Designing a minibinder against a DUF2764 family protein

The surface this binder covers is a broad, mostly helical stretch of a DUF2764 family protein from Truepera sp., where leucine, valine, alanine and tryptophan side chains lie alongside arginines and acidic residues. The binder is a 63-residue miniprotein with three helices. All structures and outcomes here are computer predictions, and no binding has been measured.

The target, which may be one domain of the full protein: MFTYLLASLPTLKLTEAPNLSAEAFLASCERFVSVAGQADLQAVFSPTEDPPSTAVAATWLAWETQWRNAVAQQRAARRRLEASPYLRSHPGYRVDIALRVAEAYARETPLARELALTELCWRLLDELALQDSWGLAALYAYAVKLRLAWRWAGLTDEAGWVALEAAVRQLEASHG

The starting binder: MLKEELLKKLKKVRKLAEEGKFSPENRIALQVFGNRFEDPTSEDIKQKYFELIDLLDDILDSV

This is the structural model for those sequences.
Amino acid sequence: MFTYLLASLPTLKLTEAPNLSAEAFLASCERFVSVAGQADLQAVFSPTEDPPSTAVAATWLAWETQWRNAVAQQRAARRRLEASPYLRSHPGYRVDIALRVAEAYARETPLARELALTELCWRLLDELALQDSWGLAALYAYAVKLRLAWRWAGLTDEAGWVALEAAVRQLEASHG
Amino acid sequence: MLKEELLKKLKKVRKLAEEGKFSPENRIALQVFGNRFEDPTSEDIKQKYFELIDLLDDILDSV
């Protein structure tokens, strides 16, 4: 139970740059959270190939995998391609995720679709947090929201150009 | 391959931008591309490339 820690965290809004760095958040969790919980919180900000160490992280990754599969299915339908080579396995199935991804993909612009998918994630994270409102589920959900808020704060013309050039360099180097 | 297709489309988008054919709407789509490209939770590279190609197609179709 992390009542004091959770009460001390600033409120997050997707539309505003957070007033808390990922490093400061992780440092504040360090002495209260188990080794397994810390590993999963760190993995939110620094990707790893290791499987999740906690049930909370595993639950989120299963929900996330489902909505990424649903996005891939929407793209395949738009291009008349087979989606199955690009889908990933996951436990469980939530009908509301499938419906909300379909609603997001009905929007006309890439920004509108991305916003809708992020709002879906935000709602799912609220639901995840409610599974243990003063425990690891709340901390993990907060970490993912913090990452999302920082990424949305970085949505600028310059960041788009930097990403384009980085992607070309990375793909050329790895492609050979 | 998706990787080769992605790179080819990225180079087309870059060329359009260098030629001054990049609309404000295309800049917004490029911002979304950057967000997806840098997503640290993307575990399956084929699925990630599939999503990224979709965003570039939106840009290329709008020119």

Each mutant is made from the current lead, the best design so far, and compared with it. Mutations are always in the binder. Residues numbered above 63 belong to the target, and lower numbers belong to the binder unless stated otherwise.

What happens if the starting binder takes R36M in helix 2 and K46L in helix 3? Result: the predicted effect is negative. Arg36 forms a salt bridge with target Glu114, although it also lies near the like charge of Arg68. Methionine gives up that bridge and only grazes Arg151. Leu46 rests against Tyr86 more fully than the lysine does. The lost charge pair is a plausible cost, but the two mutations cannot be judged separately.

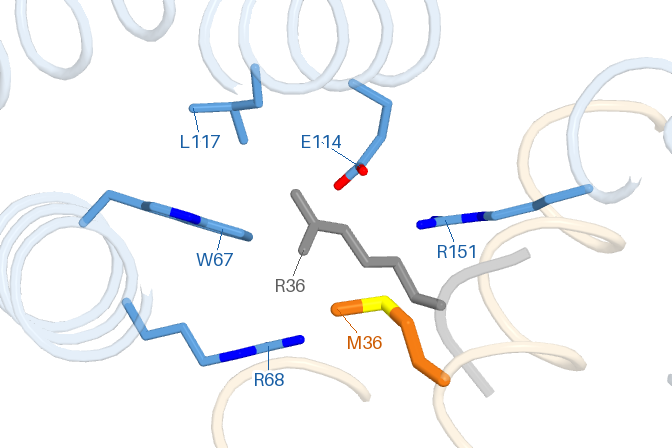
R36M near target Arg68, Glu114 and Arg151, with the old side chain in gray, the new one in orange and target residues in blue. In every panel, a dashed line is a polar contact in that particular model; only those that persist from model to model count as bonds in the text.

How does E51N, in helix 3, fare? Result: this mutant is predicted to bind better and becomes the current lead. Glu51 touches target Val71 and pairs with Arg68. Asn51 loses the salt bridge but keeps Val71, adds Ala72 and hydrogen-bonds to that alanine's backbone. A short, neutral amide apparently fits against this target helix better than a longer acid does.

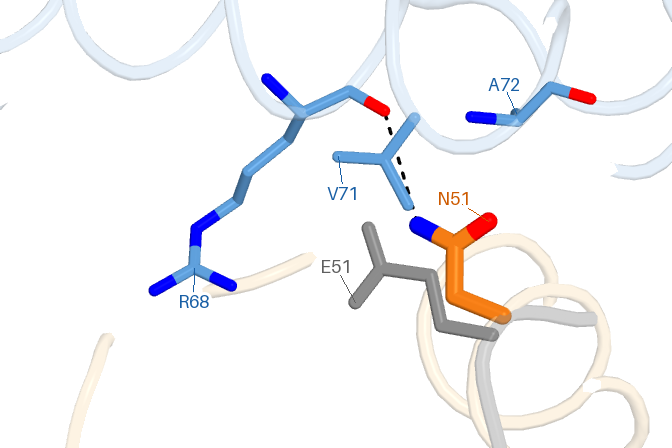
E51N beside target Arg68, Val71 and Ala72.

What does L10I do in helix 1? Result: predicted binding gets worse. Leu10 lies against target Ala167 and Val168, while isoleucine keeps Val168 and trades Ala167 for Leu164. The two side chains are the same size, so shape is the likely issue: isoleucine branches closer to the backbone and also favors a helix somewhat less.

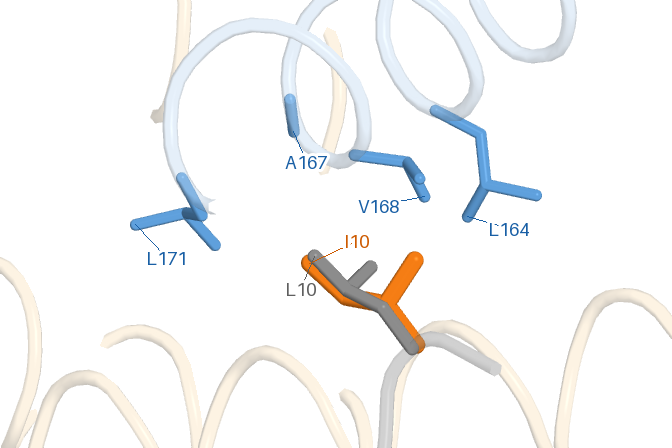
L10I among target Leu164, Ala167, Val168 and Leu171.

Suppose helix 3 takes Y49M and N51E together? Result: the pair has a negative predicted effect. Tyr49 leans on target Leu171, whereas methionine finds no lasting partner. Glu51 recovers its bridge to Arg68 but loses Ala72 and the backbone hydrogen bond. This agrees with the earlier preference for asparagine, and leaves the cost of losing the tyrosine unknown.

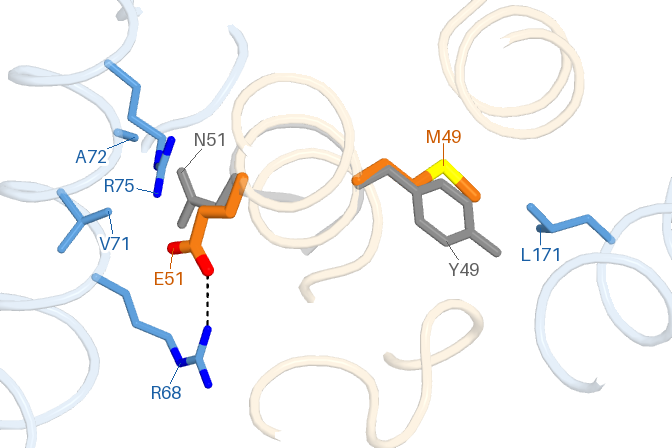
N51E and Y49M with target Arg68, Val71, Ala72, Arg75 and Leu171.

What about L7R, in helix 1? Result: the mutant is predicted to bind far worse. Leu7 sits against target Val168, Leu171 and Glu172. Arginine could in principle pair with that glutamate, but the complex can no longer be modelled reliably, so there are no new contacts to read. Forcing a charge against a largely nonpolar patch is the probable cause.

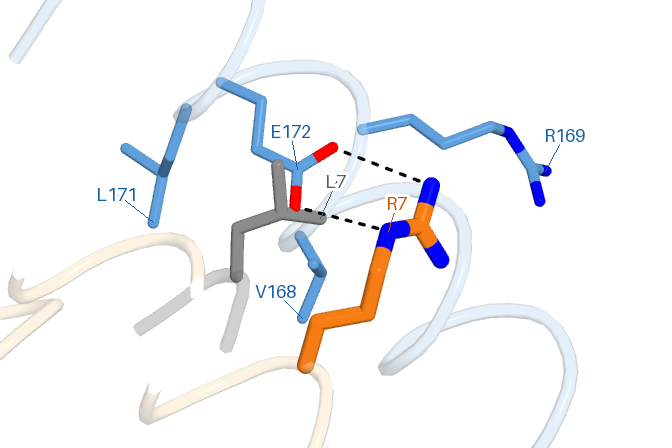
L7R near target Val168, Arg169, Leu171 and Glu172.

How do Q31M and N35Y change helix 2? Result: the predicted effect is positive, and both mutations join the current lead. Met31 gives up the glutamine's hydrogen bond and contact with target Asp157, keeps Leu155 and Thr156, and reaches Leu111. Tyr35 retains the asparagine's contacts with Arg151 and Leu155, bonds to Arg151 through its own backbone, and extends to Glu114 and Trp152. Covering more nonpolar surface may outweigh the lost polar contact, though neither mutation can take the credit alone.

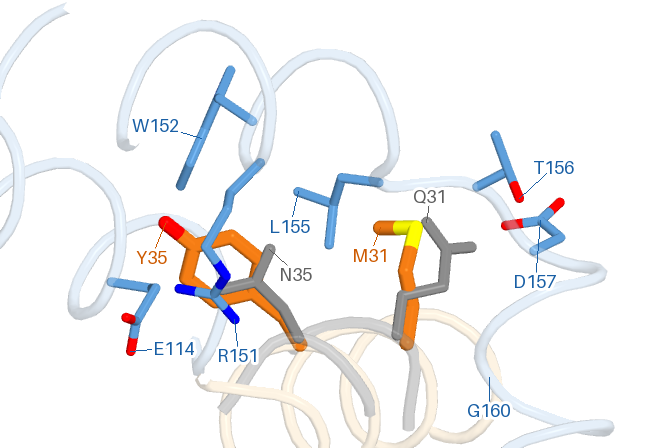
N35Y and Q31M with target Glu114, Arg151, Trp152, Leu155, Thr156 and Asp157.

What follows from R36S with F37V, also in helix 2? Result: predicted binding falls sharply. In the current lead, Arg36 hydrogen-bonds to target Tyr105 and pairs with Glu114, and serine keeps neither bond. Phe37 touches Ala167, while valine touches Ala163 instead. Nearby Phe33 loses Ala167 as well. Shrinking two adjacent side chains probably leaves this part of the interface underfilled.

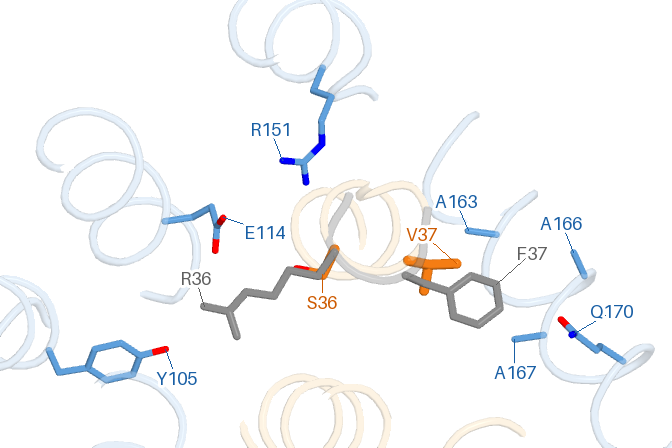
R36S and F37V with target Tyr105, Glu114, Arg151, Ala163 and Ala167.

Where do K46M and D54W take helix 3? Result: this mutant is predicted to bind much worse. Asp54 lies against target Arg75 and forms salt bridges with Arg78 and Arg79. Tryptophan touches Arg75, Arg79 and Leu81, but cannot balance their positive charges where the arginines cluster. Met46 only brushes Tyr86 and Arg88, where lysine rests on Tyr86. Over in helix 2, Met31 and Val32 lose Leu111. Removing the acid is a likely contributor, although it is not tested alone.

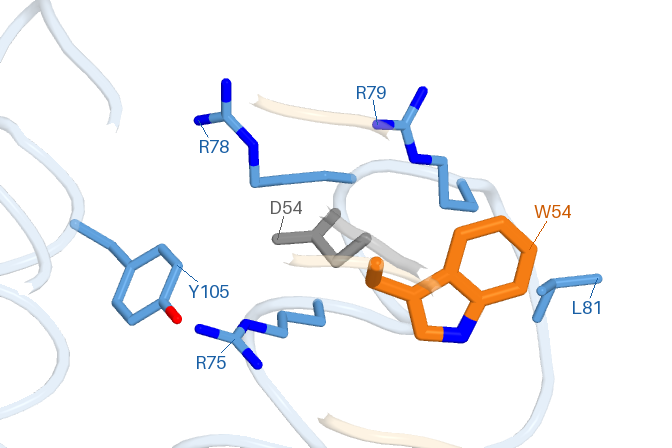
D54W among target Arg75, Arg78, Arg79 and Leu81.

And D44N, in the loop before helix 3, combined with K46Y? Result: the effect on predicted binding is negative. Asp44 lies against target Arg88, while neutral asparagine holds no consistent contact. Tyr46, despite its ring, makes less contact with Tyr86 than lysine does. Weaker attraction to Arg88 could matter, but either mutation may be responsible.

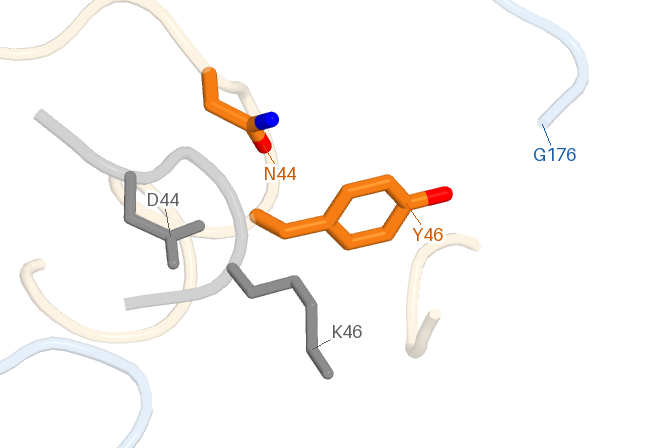
K46Y and D44N, with the old binder overlaid on the new pose and target Gly176 drawn.

What comes of Y35F in helix 2 and S42I in the following loop? Result: the mutant is predicted to bind better, so it takes over as the current lead. Phe35 keeps the tyrosine's contacts with target Glu114, Arg151, Trp152 and Leu155, along with the backbone hydrogen bond, so the hydroxyl seems dispensable. Ser42 only skims the target, whereas isoleucine settles against the target's Pro47, Thr48 and Glu49. That added nonpolar contact is the more visible change, but the gain belongs to the pair.

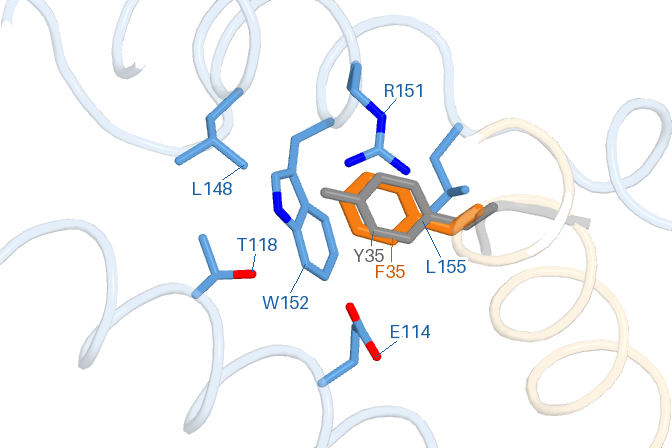
Y35F beside target Glu114, Arg151, Trp152 and Leu155.

How does the binder respond to L7I in helix 1 and R27K in helix 2? Result: the predicted effect is negative. Ile7 still touches target Leu171 and Glu172 but loses the leucine's contact with Val168. Neither arginine nor lysine at position 27 has a stable target partner. The contacts point toward position 7, though position 27 could act through the binder's own fold.

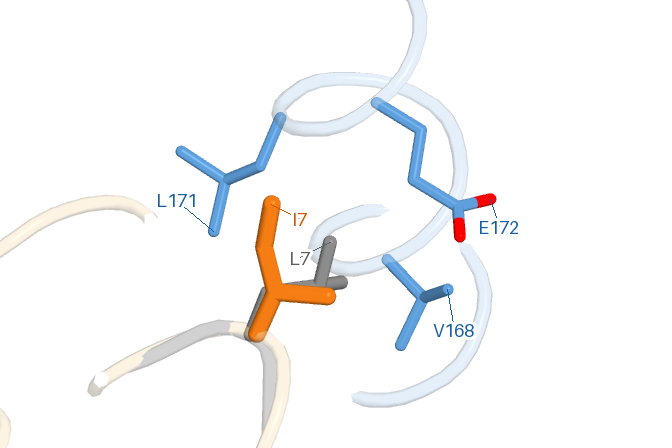
L7I with target Val168, Leu171 and Glu172.

What if helix 2 takes F35Y and F37V? Result: binding is predicted to be worse. Tyr35 keeps the phenylalanine's contacts and adds a hydrogen bond to target Arg151. Phe37 by now spreads across Ala163, Ala166, Ala167 and Gln170, of which valine retains only Ala163. Both mutants containing F37V lose ground, which suggests that these small alanines leave room for a large side chain.

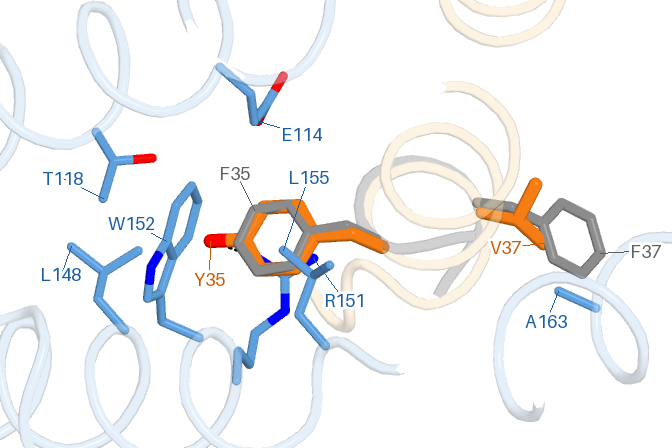
F35Y and F37V with target Glu114, Arg151, Trp152, Leu155 and Ala163.

What does L7I do when paired with M31F? Result: this mutant is predicted to bind worse than the current lead. Ile7 again misses target Val168. Met31, which in the current lead runs along Leu155, Thr156 and Asp157, gives way to a ring touching only Leu155. Both positions lose contact, and a rigid ring may follow this surface less readily than flexible methionine.

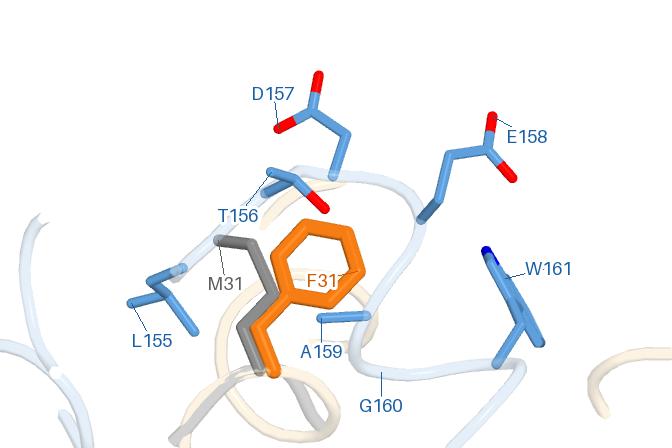
M31F near target Leu155, Thr156, Asp157 and Trp161.

How about M31S together with N51D? Result: the predicted effect is negative. Ser31 keeps target Leu155 and hydrogen-bonds to the backbone of Thr156, but covers less surface than methionine. Asp51 leaves Val71 and Ala72 for a salt bridge and a backbone hydrogen bond with Arg75. As with glutamate, an acid at position 51 finds an arginine without any predicted benefit, although here the serine may share the cost.

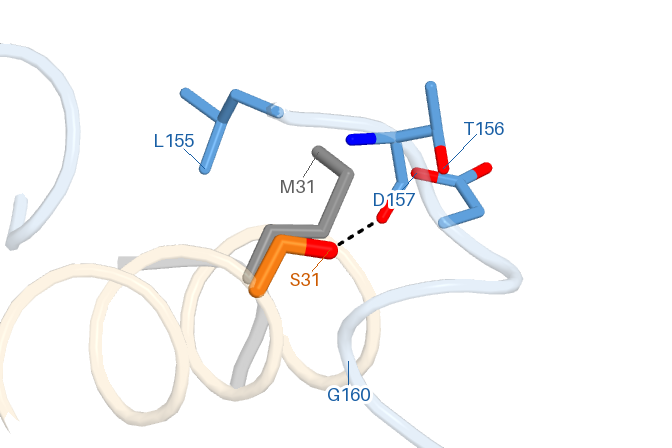
M31S beside target Leu155, Thr156, Asp157 and Gly160.

What happens when M31F is combined with N51S? Result: the predicted effect is strongly negative. This time Phe31 touches target Leu155, Thr156 and Asp157, just as methionine does, so its contacts do not explain the drop. Ser51 hydrogen-bonds to Arg75 and abandons Val71 and Ala72. Every alternative tried at position 51 lacks the bond to the Ala72 backbone, which may be what sets asparagine apart.

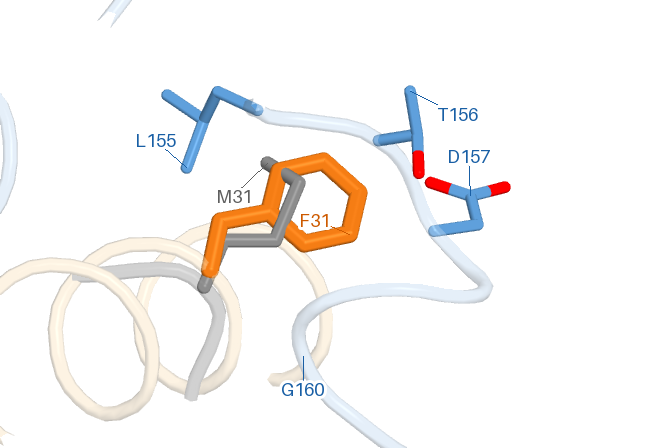
M31F with target Leu155, Thr156, Asp157 and Gly160.

What is the effect of K3T in helix 1 and D57Q in helix 3? Result: predicted binding is essentially unchanged, and the current lead stays. Thr3 keeps target Leu171 but drops the lysine's hydrogen bond to the Ser174 backbone. Gln57 keeps Arg79 but gives up the aspartate's salt bridge with Arg75. These polar contacts may be worth little, perhaps because water competes for them.

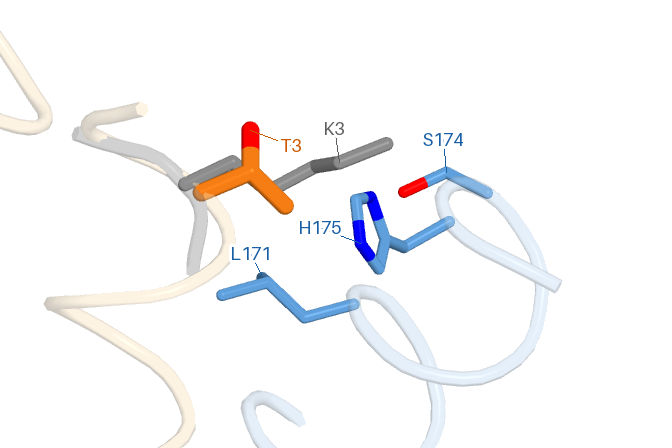
K3T near target Leu171, Ser174 and His175.

What does D44L do by itself in the loop? Result: the mutant is predicted to bind far worse. Leucine touches target Arg88 just as aspartate does, so that contact alone does not account for the loss. Elsewhere, Leu10 loses Val168 and Pro40 loses Arg147, suggesting a shift in how the binder sits. Both replacements tried at position 44 remove a negative charge beside an arginine, and aspartate may also help shape the turn into helix 3.

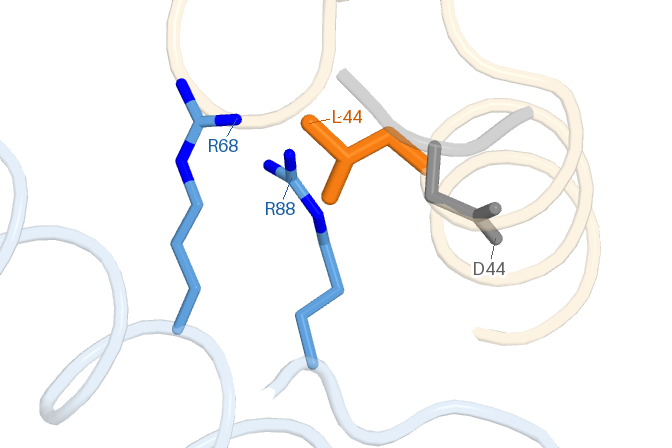
D44L with target Arg68 and Arg88.

How do L6E in helix 1 and D58N in helix 3 fare? Result: predicted binding suffers a large drop. In the current lead, Leu6 rests on target Leu171, while Asp58 touches Pro110 and forms salt bridges with Arg78, Arg79 and Arg113. The mutant yields no trustworthy arrangement of the complex. It puts a charge beside a leucine and removes one from among arginines, and either could plausibly do the damage.

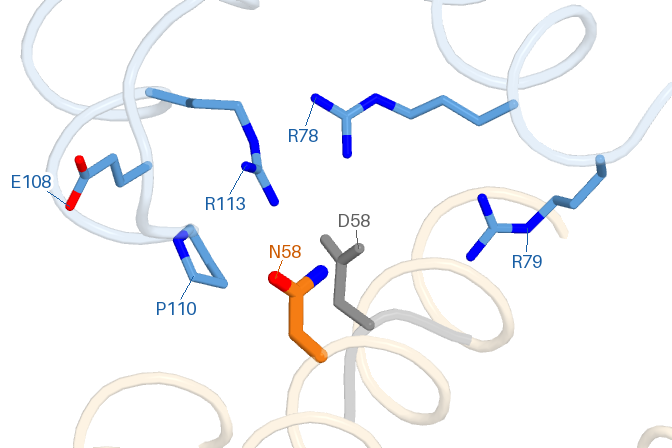
D58N among target Arg78, Arg79, Pro110 and Arg113.

The best design overall is the lead established by Y35F and S42I. It differs from the start by Q31M, N35F, S42I and E51N, has a confidently modelled interface, and is predicted to bind far better than the starting binder.

Its sequence: MLKEELLKKLKKVRKLAEEGKFSPENRIALMVFGFRFEDPTIEDIKQKYFNLIDLLDDILDSV

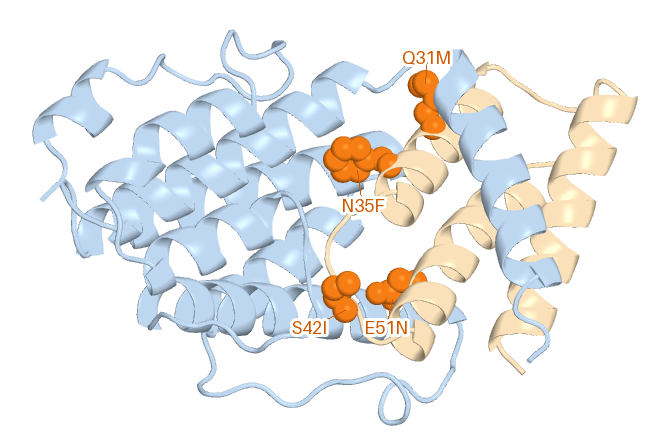
The whole final complex, with the target in pale blue, the binder in pale orange and side chains that differ from the start as orange spheres.

What does this target want from a binder? Along its Leu164 to Leu171 stretch, the predictions favor nonpolar side chains, with leucine at binder positions 7 and 10. On less direct evidence, they also favor Leu6 and a large ring at position 37. Around target Trp152 and Leu155, they favor an aromatic residue at 35 and methionine at 31, with isoleucine at 42 reaching the target's Pro47 loop. These last preferences all come from paired mutations.

In the polar regions, the predictions favor asparagine at 51 against the target's Ala72 backbone and aspartate at 44 near Arg88, each supported by a single mutation. Paired mutants also support keeping Arg36 opposite Glu114, and Asp54 and Asp58 facing the arginine cluster. Positions 3 and 57 appear more tolerant. The predictions argue against charges on the nonpolar face of helix 1, isoleucine in place of its contacting leucines, smaller side chains at 36 and 37, and trading Asn51 for an acid merely to gain a salt bridge.